Designing a minibinder against a gamma-butyrobetaine hydroxylase-like N-terminal domain

The target is a gamma-butyrobetaine hydroxylase-like N-terminal domain-containing protein.

Target sequence: MRIPSGIELHKASRTLTLKYGPEESYTLSAEFLRVHSPSAEVQGHGKPILQYGKLNVGLTQLEPAGNYALKLTFDDGHDSGLFTWDYLYQLATRQEELWNDYLQELAAAGRSRDPDETVVRLML

Starting minibinder: RLSDIRVYIRIRDGDRIILLLVPPDVVLRVPVDDDRATVEVNDPGIRAIAELDRENNQLYVRAVRRV

Modelled complex:
């Protein structure tokens, strides 16, 4: 289990930086964290619910949850996801892969990251 | 037993919030841009000792058990 030594929330750039050692750090966007939130609202009943229109979501707070997780509060009011240390490390180390997978899911569903874009429902 | 137990120290420095997960009795150096940075601890048995080095814009932080 990899536990970060430091975590920095940057409100202006809408990012979270996880520091694991002097030469190992990762920066994750608020949008990336928001669409991969481990909350039941996002994960559903074992079928993840595609999150879209989150381009401009930011982070407002971080709080430890016991010794096992980090609670993130987003500026759209989402605060129900507890990001375990293992989950954060998986997000950090696989972010390129997971982001590309997300973009493919958006395209397949005819959805957009842009909250102002007209929603198009694909007929299958 | 140890090394998986961490003290959480929160530092507010301008537009950023820094959470340090500190092993006991370790001194950490934290760069800060705001001379009004604040420090808080989430464990009543622990206190943070923080010293600001204004010449180098560093905050030296460690967690100490209360007697």

All structures and outcomes here are computed predictions, untested by experiment.

1. What does I17M/L21F do to the starting design? Predicted binding is about the same, so neither replacement is kept. Both sit in the binder's second strand and preserve its backbone hydrogen bonds to target Leu9 and Ser5. Met17 trades side-chain contact with target Lys11 for Leu9 and Gln61, and the larger Phe21 adds Ile7 and Pro64. Binder Tyr8 and Leu19 each lose a contact, perhaps offsetting the gains.

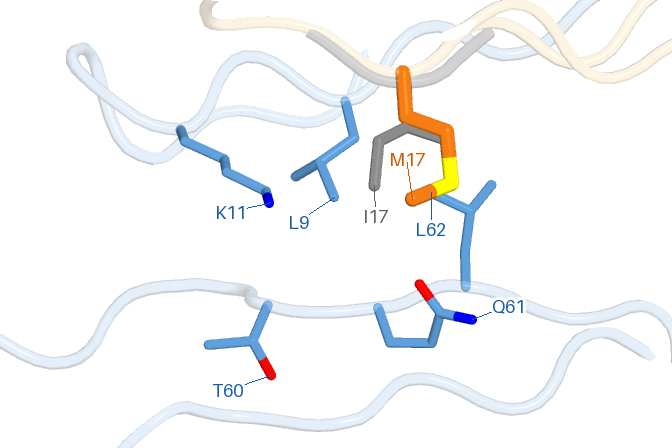
I17M near target Leu9, Lys11, Gln61 and Leu62, with the old side chain gray, the new one orange and target residues blue. Throughout, dashed lines are the polar contacts of just the one model drawn; the description keeps to bonds found in a majority of the models.

2. How does R16K/I18V fare in the same strand? The calculation shows no real preference, and the starting design stays. Lys16 still lies against target His10 but lacks arginine's salt bridge to Glu8, while the smaller Val18 still touches Glu8. That particular bridge seems dispensable, at least with a positive charge still present.

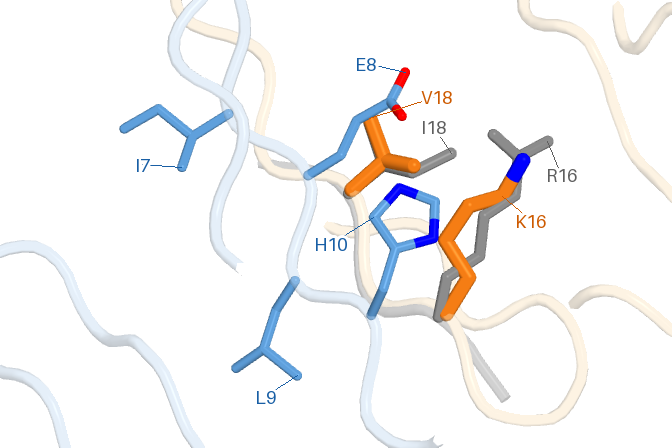
R16K/I18V beside target Glu8 and His10.

3. What about D4E/Y8H? This candidate is predicted to bind much more weakly, and cannot be placed reliably on the target. Binder Asp4, in a loop, had no consistent contact, whereas Tyr8, in the first strand, rested against target Pro64 and Trp85. This pair alone cannot show which replacement is responsible.

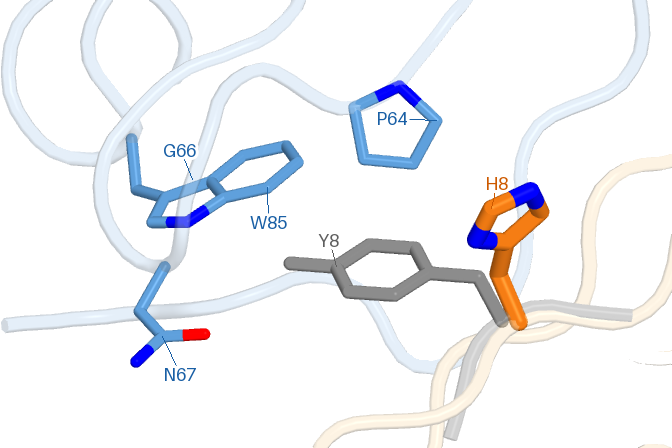
Y8H with target Pro64, Asn67 and Trp85.

4. Does L21I/A37P change anything? It is predicted to strengthen binding and becomes the best design so far. Ile21 keeps leucine's contact with target Trp85 and its backbone bond to Ser5, and also reaches Ile3 and Pro4. Elsewhere, binder Arg10 gains a hydrogen bond to target Gln61, and binder Asn42 meets Pro64. Loop position 37 stays off the interface, so a better hydrophobic fit at 21 is plausible, though proline may contribute.

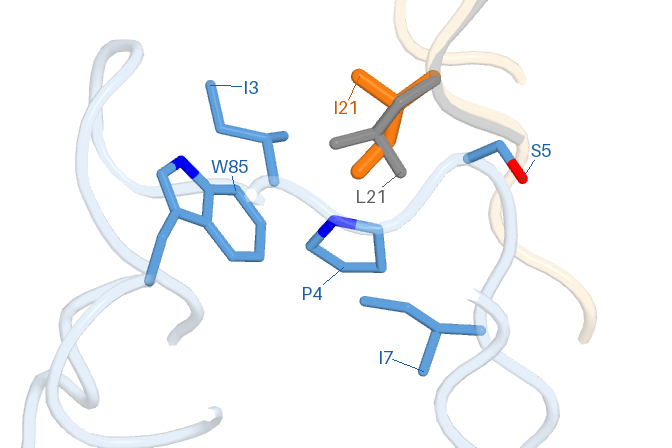
L21I among target Ile3, Pro4, Ser5 and Trp85.

5. What happens with R10V/R12Y in the first strand? Predicted binding hardly moves, and the pair is dropped. Val10 gives up arginine's hydrogen bonds to target Gln61 and the Leu62 backbone. Tyr12 only grazes Gln61, but removes a positive charge from beside target Lys11. The lost bonds and the eased repulsion may cancel.

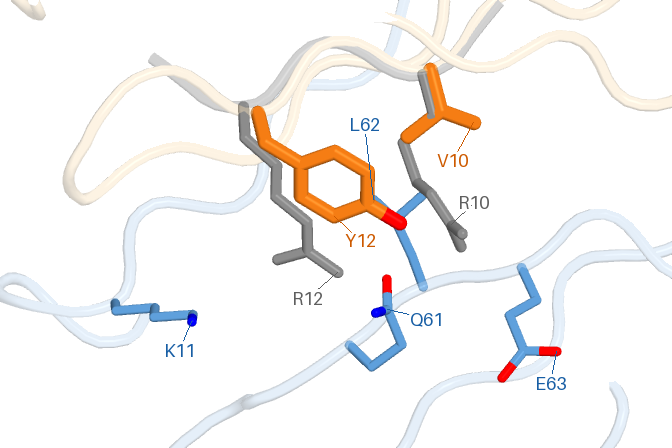
R10V/R12Y near target Lys11, Gln61 and Leu62.

6. How does the binder take D15Q, in the loop before the second strand? The calculation strongly disfavors it and finds no dependable binding position. Asp15 nestled against target Lys11 and Ala12, hydrogen bonding to both backbones. The longer, neutral glutamine may suit this turn poorly, and it gives up a negative charge near the lysine.

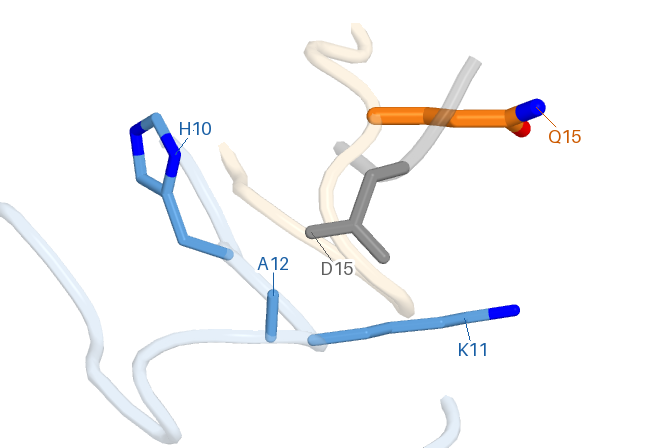
D15Q laid onto the earlier design's pose, near target Lys11 and Ala12.

7. What follows from I21T? It is expected to hurt binding. Threonine only brushes target Pro4 and Ser5, losing isoleucine's contacts with Ile3 and Trp85 and the backbone bond to Ser5. It is probably too small or too polar for this greasy patch.

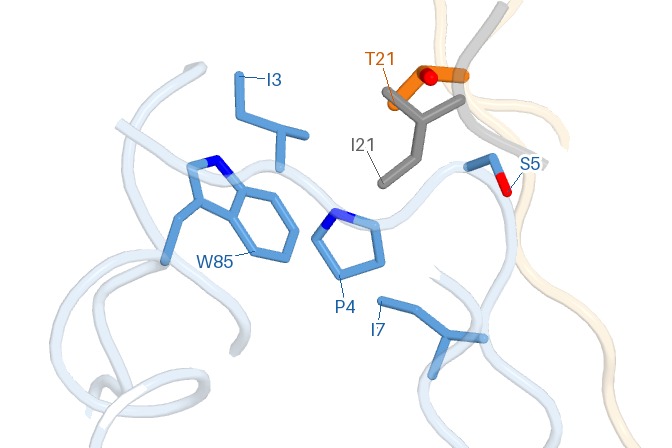
I21T with target Ile3, Pro4, Ser5 and Trp85.

8. What does Y8H do alone? Predicted binding is essentially unchanged, and tyrosine stays. The smaller ring still meets target Pro64 but leaves Asn67 and Trp85, and binder Asn42 slips off Pro64. This tolerance suggests that D4E, or the combination, caused the drop in candidate 3, although that candidate lacked L21I/A37P.

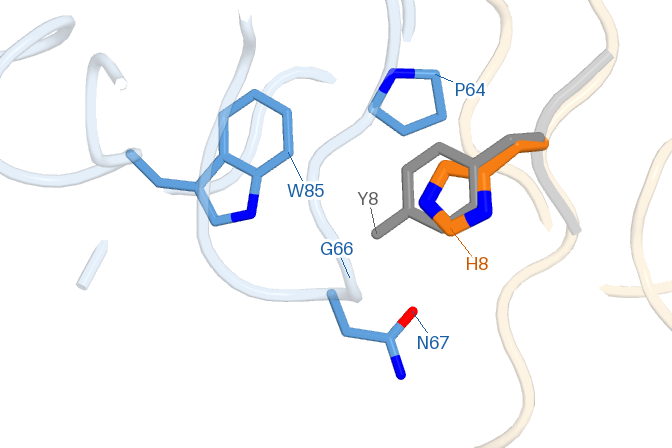
Y8H beside target Pro64, Asn67 and Trp85.

9. And R16L? It is a far poorer predicted binder, with no trustworthy placement on the target. Arg16 paired with target Glu8 and lay against His10. Since lysine was tolerated without that salt bridge, the position probably needs a long, positively charged side chain more than one specific bond.

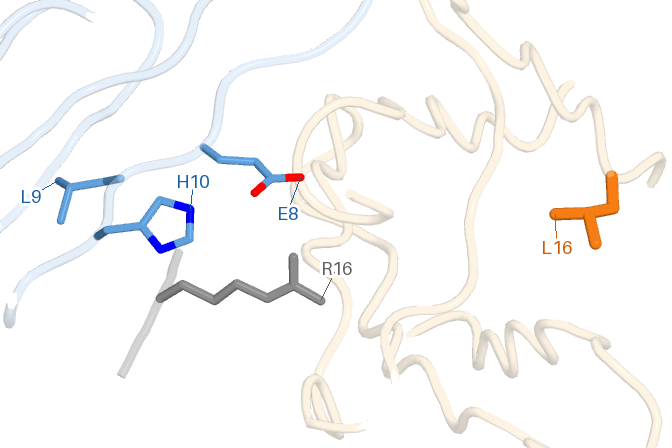
R16L laid onto the earlier design's pose, near target Glu8 and His10.

10. Where does I21V leave the design? It is predicted to bind more weakly. Valine keeps the backbone bond to target Ser5 but no longer reaches Ile3, Pro4 or Trp85. Because nonpolar valine falls short as threonine did, reach appears to matter: leucine, phenylalanine and isoleucine all touched Trp85.

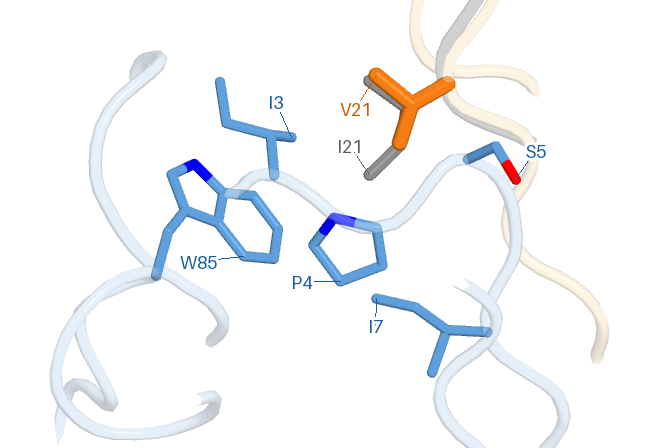
I21V among target Ile3, Pro4, Ser5 and Trp85.

11. Does I18V matter by itself? It is expected neither to help nor to hurt, and isoleucine remains. Both side chains touch target Glu8 and both suit a strand, so the extra carbon seems to add little.

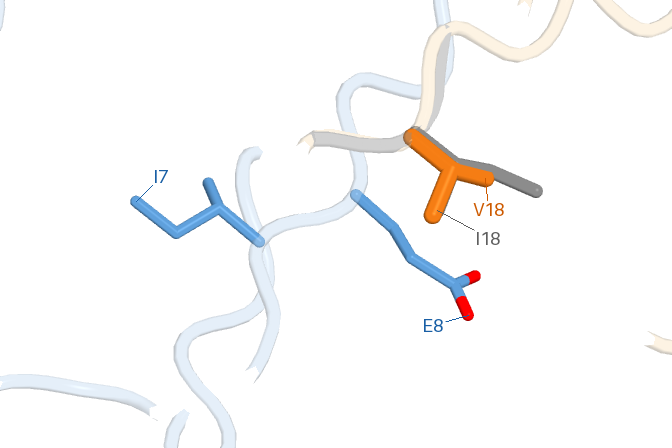
I18V next to target Ile7 and Glu8.

12. What comes of R10K/P24L? The calculation favors it, making it the best design so far. Lys10 keeps the hydrogen bond to the target's Leu62 backbone and swaps the bond to Gln61 for a salt bridge with Glu63, while binder Asn42 eases away from Pro64. The new charge pair may explain the gain, but loop residue Leu24, though off the interface, could act through the binder's shape.

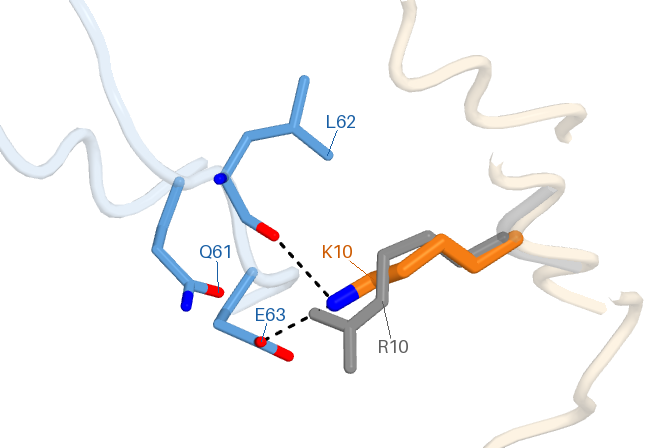
R10K with target Gln61, Leu62 and Glu63.

13. How does L19V/N42L compare? It is predicted to weaken binding greatly. In the second strand, Leu19 spanned target Ile7, Leu62 and Pro64. Valine keeps the backbone bond to Ile7, but its side chain reaches only Leu62. In a loop, Leu42 settles against Pro64, which asparagine only skimmed. Binder Tyr8 gains a hydrogen bond to the target's Gly66 backbone, while Lys10 loses its salt bridge. An underfilled hydrophobic patch is a likely cause, though neither replacement is tested alone.

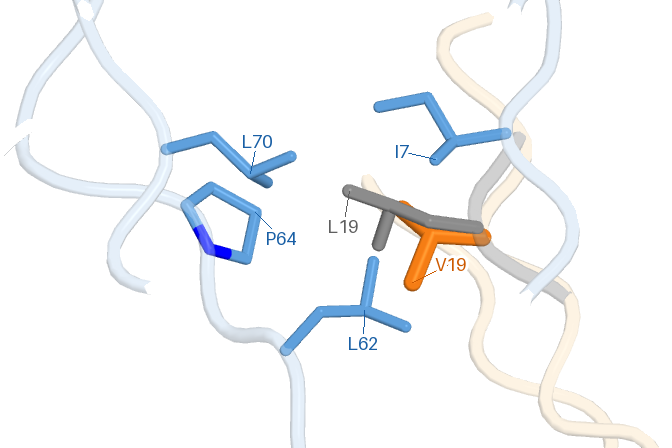
L19V facing target Ile7, Leu62 and Pro64.

14. What is the effect of R16I/L19Y? It is expected to hurt badly, and no reliable complex emerges. Ile16 removes the positive charge beside target Glu8, as leucine did, which could be enough to explain the drop. Tyr19 might also crowd target Ile7, Leu62 and Pro64, but its share is unknown.

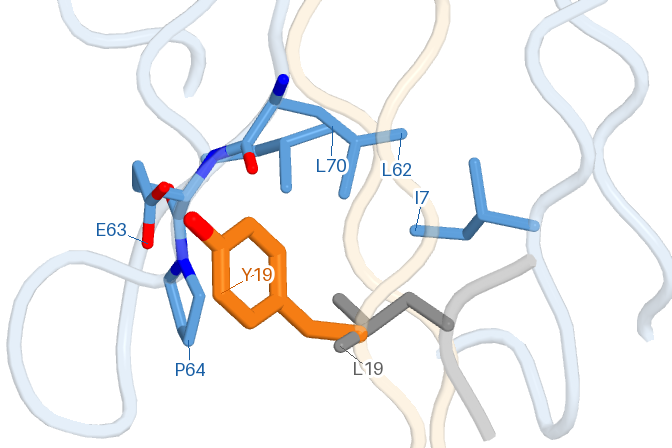
L19Y laid onto the earlier design's pose, near target Ile7, Leu62 and Pro64.

15. What about R6A/I17T? This candidate is predicted to bind far more weakly. Position 6, in the first strand, has no lasting target contact either way. Thr17 keeps the backbone bond to target Leu9 but loses isoleucine's contacts with Lys11 and Leu62. Methionine, which still reached Leu62, was tolerated, so the lost nonpolar contact is the likelier cause, though R6A cannot be excluded.

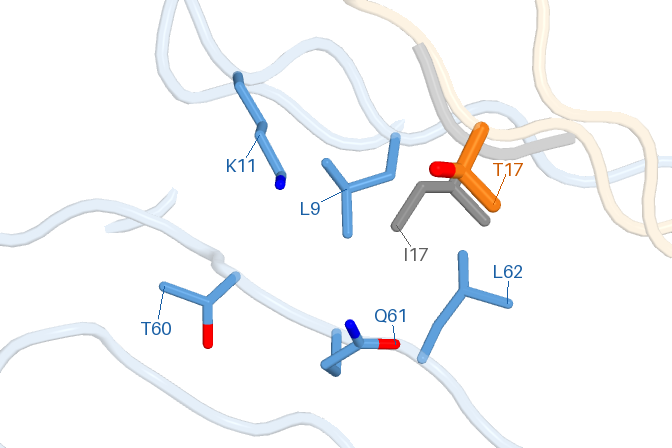
I17T with target Leu9, Lys11 and Leu62.

16. What does N42R do? It is a better predicted binder and becomes the best design so far. Where asparagine hardly reached target Pro64, arginine lies along it and hydrogen bonds to Asn67 and the Gly66 backbone. Binder Tyr8 also bonds to Asn67, though it leaves Trp85, and binder Ile21 leaves Pro4. Arginine's long stem and polar tip seem well matched to this target loop.

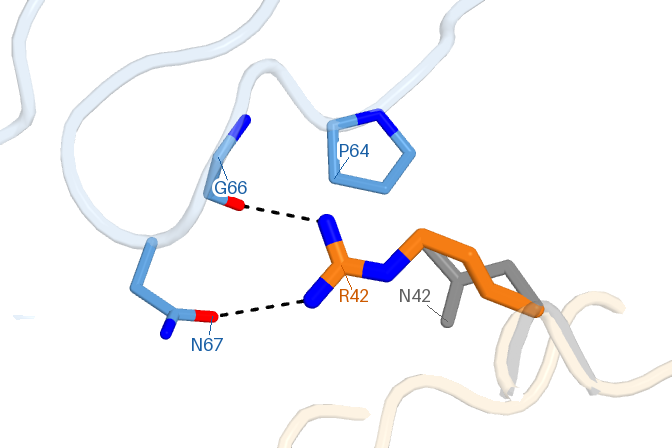
N42R against target Pro64, Gly66 and Asn67.

17. Does R6L/R65L make a difference? Predicted binding stays level, and the pair is not kept. These positions, in the binder's first and sixth strands, make no regular target contact as arginine or leucine, which fits the result.

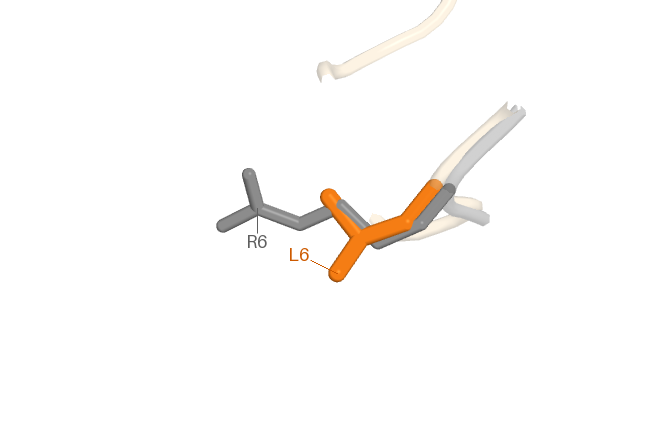
R6L, with no target residue close enough to be drawn.

The best design overall is candidate 16, which carries R10K/L21I/P24L/A37P/N42R. It has a confidently modelled interface and is predicted to bind much more tightly than the starting design.

Final minibinder: RLSDIRVYIKIRDGDRIILLIVPLDVVLRVPVDDDRPTVEVRDPGIRAIAELDRENNQLYVRAVRRV

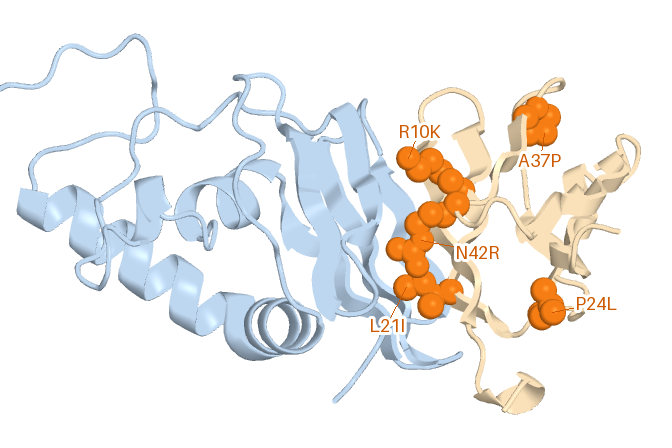
The final complex, with the target pale blue, the binder pale orange and side chains that differ from the start as orange spheres.

For this target, the predictions favor a binder strand whose residues 15, 17, 19 and 21 make backbone hydrogen bonds to target Lys11, Leu9, Ile7 and Ser5. Along it, they favor nonpolar side chains with enough reach: isoleucine or methionine at 17 against target Leu62, leucine at 19 across Ile7, Leu62 and Pro64, and isoleucine at 21 between Ile3 and Trp85. They also favor aspartate at 15 and a positive charge at 16, near target Glu8.

Beside that strand, the calculation prefers arginine at binder position 42 for the target's Pro64 to Asn67 stretch and, less certainly, lysine at 10 for Glu63. Binder positions 8 and 18 tolerate somewhat smaller side chains. The changes to avoid are glutamine at 15, a hydrophobic residue at 16, and valine or threonine at 21. Thr17, Val19, Tyr19 and Glu4 are also suspect, although each appears only alongside another replacement.